Designing a minibinder for a bacterial RNA-binding protein

The surface in question mixes oily rings, charged side chains and polar backbone groups. A binder has to cover the oily parts without crowding them, while repaying any polar group it pulls away from water. The target is an RNA-binding protein from Pseudomonadota, possibly a single domain of it, and the binder has 69 residues. All structures here are computed, so every effect on binding is a prediction and none is a measurement.

Target sequence: MQDHRHDILEAAFPGESGRFFLSMRIGGTPDLADYGAALILDGTKTATSSPFSDYPDGRIPFAGALSVLLDGRERPVGIVETTGVETVRFRDVTEAMARAYGEGERTLAWWRREIGAWYRDKADHEGWRFSEHDAILWEWINVARRLQPGGATP

Starting binder: MRIDLDDDEAEARALLEILEEHLEEVEEDGMVDFPDFQLVRVRSGGKTRYLIVFSKDGKLERVLNIVFE

The starting binder is the first lead, and it has no reliable modelled position on the target. Each variant is built on the current lead and compared with it, and every swap is in the binder.

1. What does p.Arg43His do in the binder's third strand? Computed binding stays about level. A long, positive side chain becomes a compact, mostly neutral ring, but neither design settles convincingly on the target, so there are no contacts to compare. The starting binder remains the current lead.

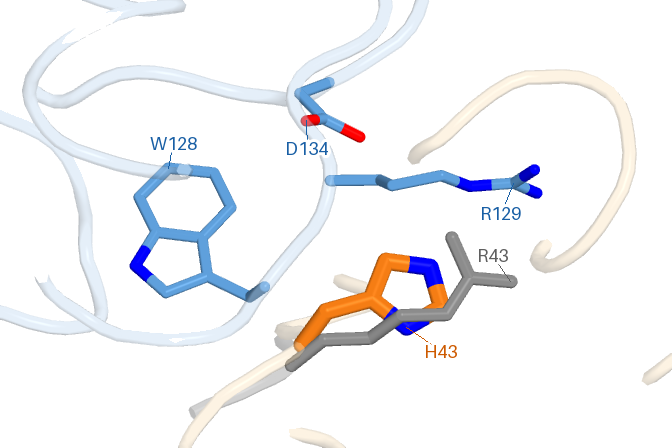
The p.Arg43His swap near target Trp128, Arg129 and Asp134, with the old side chain gray, the new one orange and target residues blue. The close-ups each come from a single predicted structure, whose polar contacts are dashed; the text follows the consensus of the predictions, so the two can differ.

2. How does p.Asn65Arg fare in the fifth strand? It is predicted to diminish binding. The swap adds length and positive charge, but with the binder's placement uncertain before and after, no contact explains the decline. Asn65 stays.

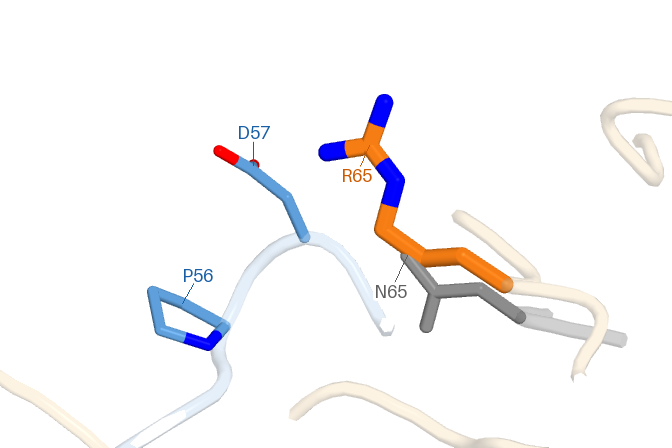
The p.Asn65Arg swap with target Pro56 and Asp57.

3. What comes of p.Val40Ile in the third strand? Predicted binding is essentially unchanged. Isoleucine keeps valine's branched, oily character and adds one carbon. The binder still lacks a dependable docking position, and the swap is not kept.

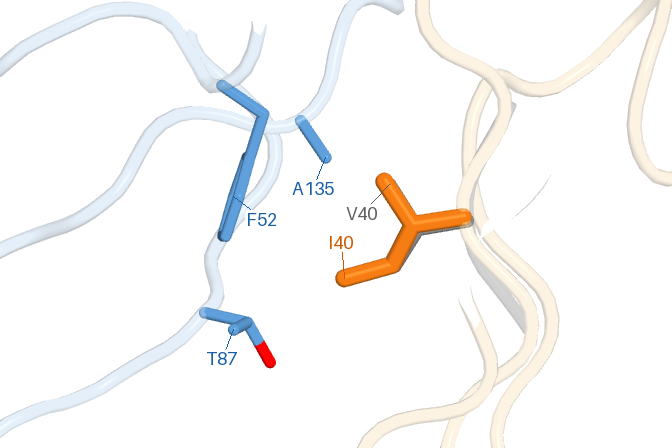
The p.Val40Ile swap with target Phe52, Thr87 and Ala135.

4. And p.Val40Arg at the same position? Computed binding goes down. A long, charged side chain may sit poorly where a small oily one was, though neither model is secure enough to show why. Val40 stays.

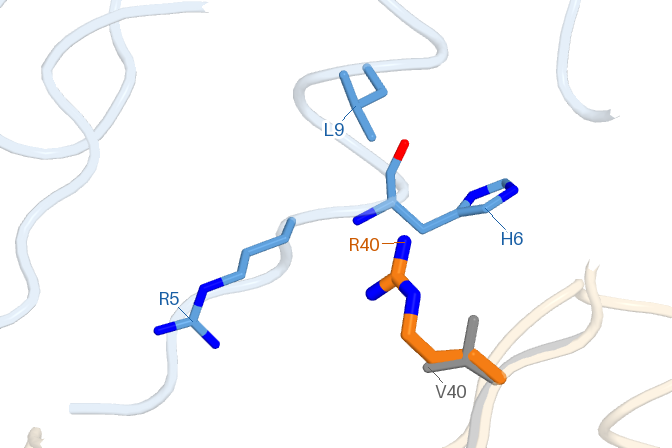
The p.Val40Arg swap with target Arg5, His6 and Leu9, the old binder laid onto the new pose.

5. What is the effect of p.Lys59Met in the fifth strand? It is predicted to boost binding. The binder now takes up a well-defined position, with Met59 resting against Gly84 and Glu86 in a target strand. Methionine is about as long and flexible as lysine but has no charge, so it can probably lie against that strand at less cost in lost water. This variant becomes the current lead.

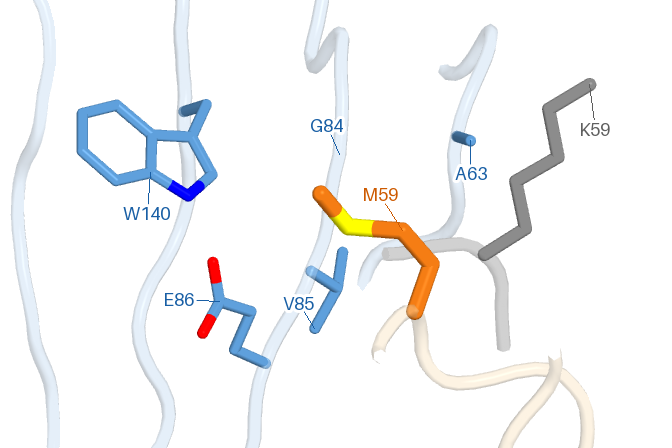
The p.Lys59Met swap with target Ala63, Gly84, Val85, Glu86 and Trp140.

6. How does the second strand take p.Met31Tyr? The swap is predicted to weaken binding. Met31 lies against the target's Val88 and Arg89, and its backbone hydrogen-bonds to Arg89. With tyrosine the binder's placement becomes uncertain again, perhaps because a rigid ring cannot follow the surface as methionine does. Met31 is retained.

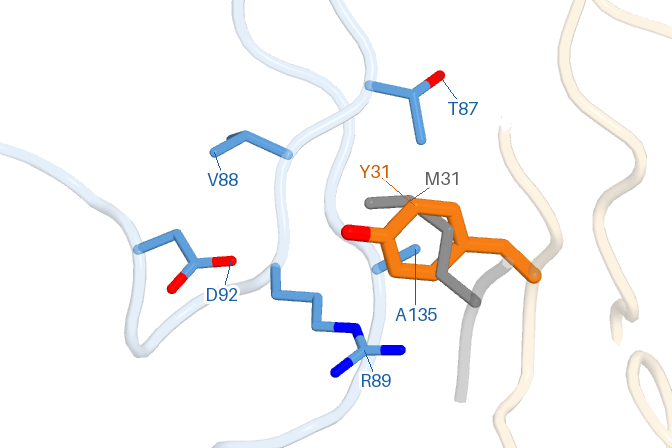
The p.Met31Tyr swap with target Thr87, Val88, Arg89, Asp92 and Ala135.

7. What happens when p.Leu60Val and p.Asn65Arg are made together in the fifth strand? Computed binding goes up. Val60 keeps leucine's backbone-to-backbone hydrogen bond with the target's Val85 and still leans on that residue, while trading target Ile60 for Glu86. Asn65 only grazes the target's Pro56, whereas Arg65 lies against Asp57. Elsewhere, binder Leu51 reaches target Gly58 and binder Met59 reaches target Trp140, though binder Arg49 loses its hydrogen bonds to the backbone of target Phe52 and Tyr55.

Valine favors strands and arginine suits an acidic neighbor, so either could contribute. The earlier test of Arg65 alone, in a binder with no settled position, cannot divide the credit. Both swaps enter the current lead.

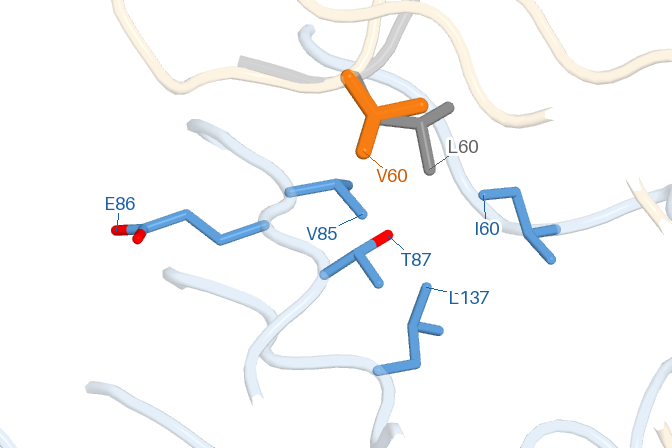
The p.Leu60Val swap with target Ile60, Val85, Glu86, Thr87 and Leu137.

8. What does p.Arg43His do in this background? It makes little difference to predicted binding. Arg43 only brushes the target's Ser53 and Trp128, while His43 sits against Trp128. However, neighboring binder Ser44 loses its contact with target Ser53, and the gain and loss may cancel. Arg43 stays.

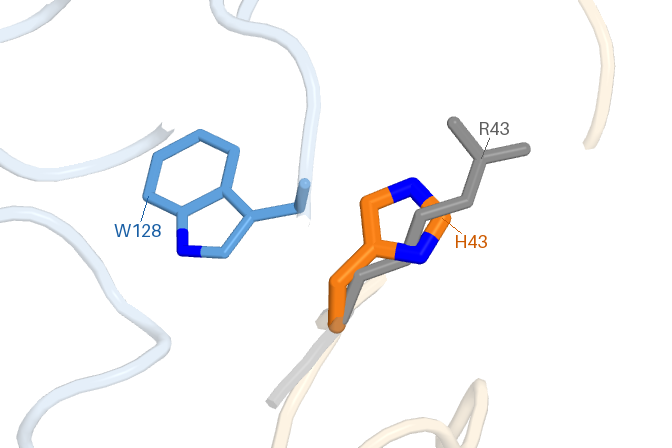
The p.Arg43His swap with target Trp128.

9. How does p.Val40Asn turn out? It is predicted to diminish binding sharply. Val40 rests on the ring of the target's Phe52, and with asparagine the binder no longer docks reliably. The two side chains are similar in size, which suggests that the trouble is a polar amide in an oily contact. Val40 is retained.

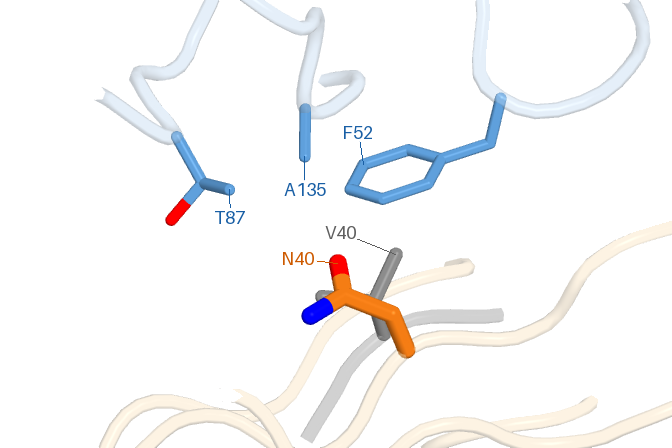
The p.Val40Asn swap with target Phe52, Thr87 and Ala135.

10. What follows from p.Ser44Ile in the third strand? Modelled binding goes up. Ser44 touches the target's Ser53, whereas Ile44 meets Pro56, whose hydrocarbon ring is a plausible partner for an oily side chain. Other contacts shift too: binder Met31 exchanges target Ala135 for Thr87 and Val88, binder Val40 moves from target Phe52 to Thr87, and binder Leu51 leaves target Gly58. The benefit may therefore include a reseating of the binder. Ile44 joins the current lead.

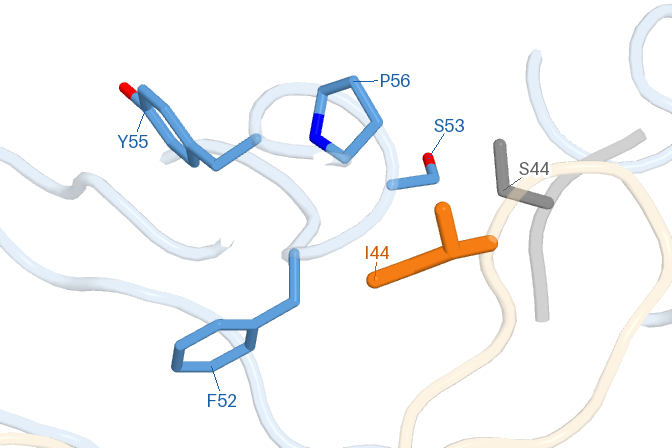
The p.Ser44Ile swap with target Phe52, Ser53, Tyr55 and Pro56.

11. What does p.Gly30His do in the loop before the second strand? Computed binding goes down steeply. Gly30 makes only glancing contact with the target's His133, and with histidine the binder has no trustworthy placement. So slight a contact does not explain the loss. The loop may need glycine's backbone freedom, or there may be no room for a ring. Gly30 stays.

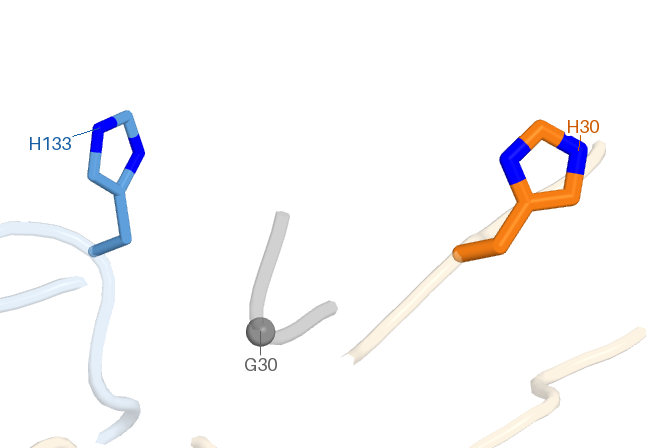
The p.Gly30His swap with target His133, the variant laid onto the earlier design's pose.

12. How does p.Met59Val compare? It is predicted to weaken binding greatly. Met59 spans the target's Gly84, Glu86 and Trp140, while Val59 merely skims target Ala63 and Val85. Being oily is apparently not enough here, and the short, branched valine seems to lack the reach. Met59 is retained.

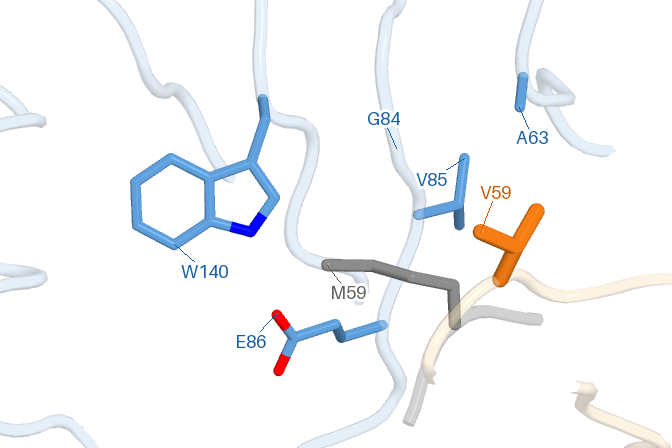
The p.Met59Val swap with target Ala63, Gly84, Val85, Glu86 and Trp140.

13. What about p.Asp29Asn, in the first helix, combined with p.Met59Leu? The pair is predicted to diminish binding by a wide margin. Asn29 preserves the hydrogen bond from aspartate's backbone to the target's Arg89. Leu59 loses target Trp140 and only brushes Gly84, Val85 and Glu86. That resembles the valine result and points toward position 59, but removing the charge of Asp29 could also matter, and neither swap is tested alone. Both are dropped.

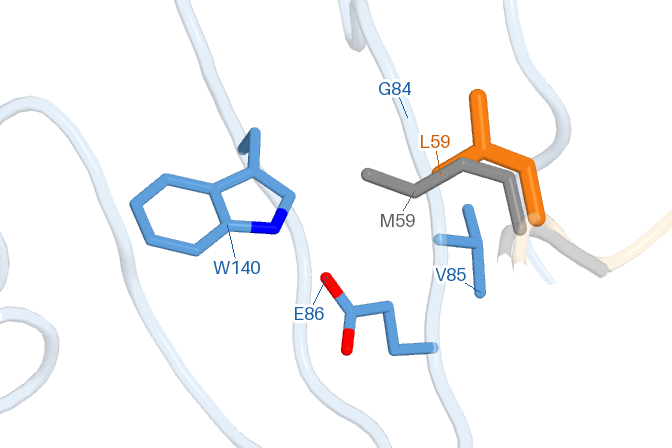
The p.Met59Leu swap with target Gly84, Val85, Glu86 and Trp140.

14. What is the result of p.Met31Phe? Computed binding goes far down. Met31 now covers the target's Thr87, Val88 and Arg89, with its backbone bonded to Arg89, and phenylalanine leaves the binder without a clear docking position. Since tyrosine does the same, the likely obstacle is the bulky ring they share more than tyrosine's hydroxyl. Met31 stays.

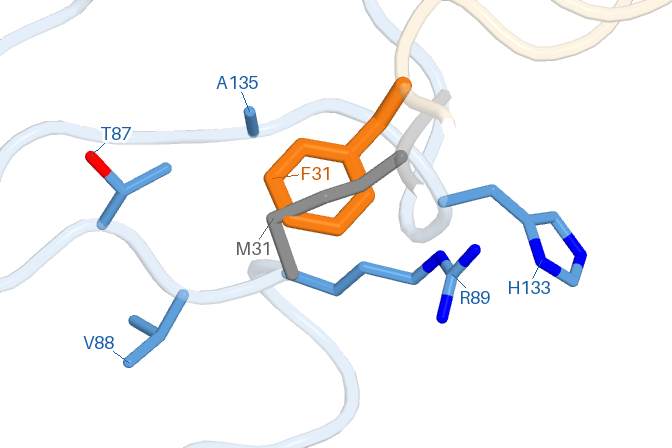
The p.Met31Phe swap with target Thr87, Val88, Arg89, His133 and Ala135.

15. How does p.Arg43Val perform? It is predicted to weaken binding. Both residues lie against the target's Trp128, and Val43 adds a backbone-to-backbone hydrogen bond with target Ser53. Binder Ile44 also gains target Phe52, while binder Val63 loses target Ile60. These contacts do not clearly explain the decline, and they show that an extra hydrogen bond need not improve a design. Arg43 is retained.

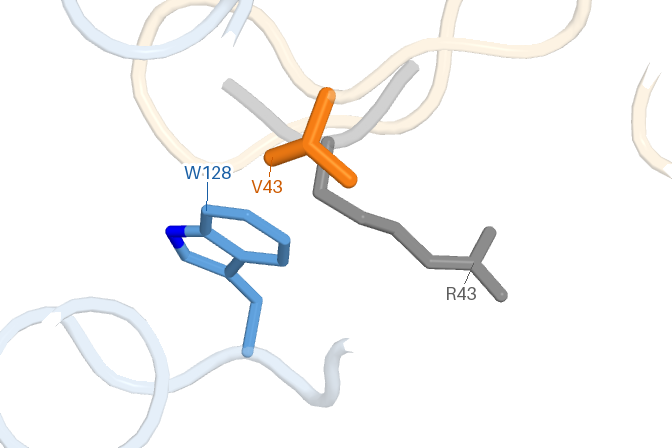
The p.Arg43Val swap with target Trp128.

16. What does p.Leu51Arg do in the fourth strand? It is predicted to strengthen binding. Arg51 keeps leucine's contact with the target's Phe52 and adds a hydrogen bond to the backbone of target Pro56. Arginine probably suits this spot because its hydrocarbon stem can cover a ring while its tip reaches a backbone carbonyl. Binder Val40 also returns from target Thr87 to Phe52, and binder Arg65 picks up target Gly58. The current lead now includes Arg51.

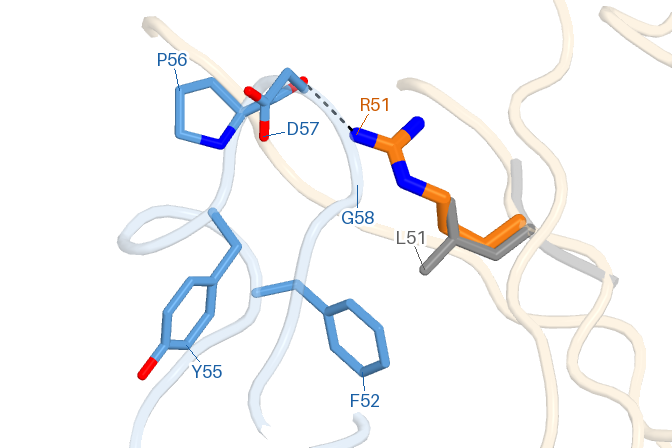
The p.Leu51Arg swap with target Phe52, Tyr55, Pro56, Asp57 and Gly58.

17. What happens with p.Leu5Gly, in a loop near the N terminus, together with p.Arg43His? Computed binding goes up. Position 5 has no lasting contact with the target in either form. His43 keeps arginine's contact with the target's Trp128 and adds a hydrogen bond to Asp134, and binder Val40 regains target Thr87. A ring that both packs and hydrogen-bonds is an appealing explanation. Still, His43 alone makes little difference in two earlier backgrounds, and Gly5 could act indirectly, so the credit stays with the pair. Both are carried forward.

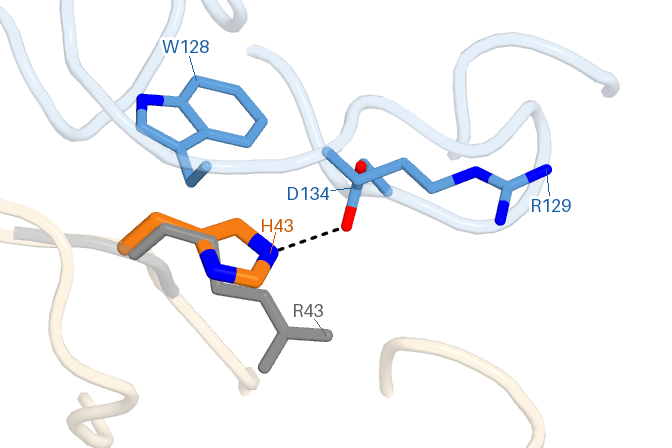
The p.Arg43His swap with target Trp128, Arg129 and Asp134.

18. What comes of p.Asp29Glu with p.Glu61Gln in the fifth strand? Predicted binding holds roughly steady. The backbone of Asp29 hydrogen-bonds to the target's Arg89, whereas the longer Glu29 only grazes target Arg89 and His133. Position 61 makes no steady contact either way. That hydrogen bond may be dispensable, unless the second swap offsets its loss. Neither swap is kept.

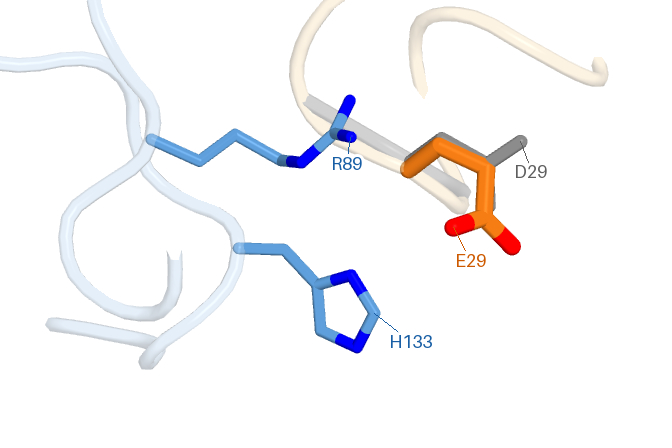
The p.Asp29Glu swap with target Arg89 and His133.

The best design overall is variant 17, which carries p.Leu5Gly, p.Arg43His, p.Ser44Ile, p.Leu51Arg, p.Lys59Met, p.Leu60Val and p.Asn65Arg. It has a confidently modelled interface and is predicted to bind far better than the starting binder.

Final binder: MRIDGDDDEAEARALLEILEEHLEEVEEDGMVDFPDFQLVRVHIGGKTRYRIVFSKDGMVERVLRIVFE

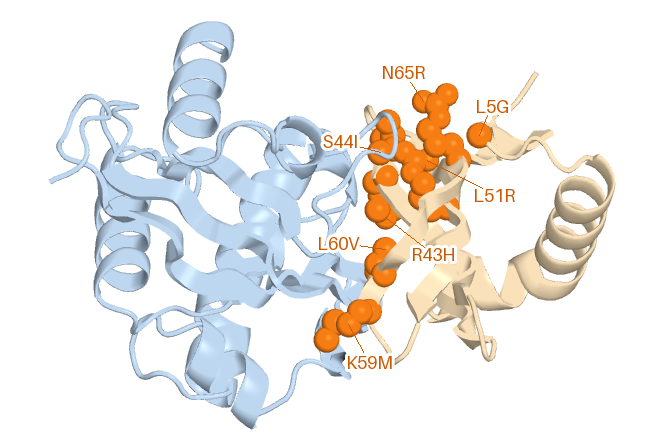
The whole final complex, with the target pale blue, the binder pale orange and side chains that differ from the start as orange spheres.

What does this target want from a binder? The predictions favor a close fit along its strand from Gly84 to Arg89. Binder Val60 pairs its backbone with target Val85, binder Gln38 hydrogen-bonds to the backbone of target Thr87, and the backbones of binder Asp29 and Met31 bond to target Arg89. At binder positions 31 and 59, slender, flexible methionine is favored, the first covering target Thr87 to Arg89 and the second reaching Gly84, Glu86 and Trp140.

Around the target's Phe52, Pro56 and Ile60, the models favor oily side chains, supplied by binder Val40, Val42, Ile44 and Val63. Polar groups fit where they find partners: binder Arg51 covers target Phe52 and bonds to the Pro56 backbone, and binder Arg65 lies along target Asp57 and Gly58. Binder His43 rests on target Trp128 and hydrogen-bonds to Asp134, which also forms a salt bridge with binder Arg41. Gln38, Arg41, Val42 and Val63 are never varied in the binder, so their support comes from contacts alone.

In the binder, the predictions argue against aromatic rings at 31, polar or charged side chains at 40, histidine in place of Gly30, valine at 43, and lysine, valine or probably leucine at 59.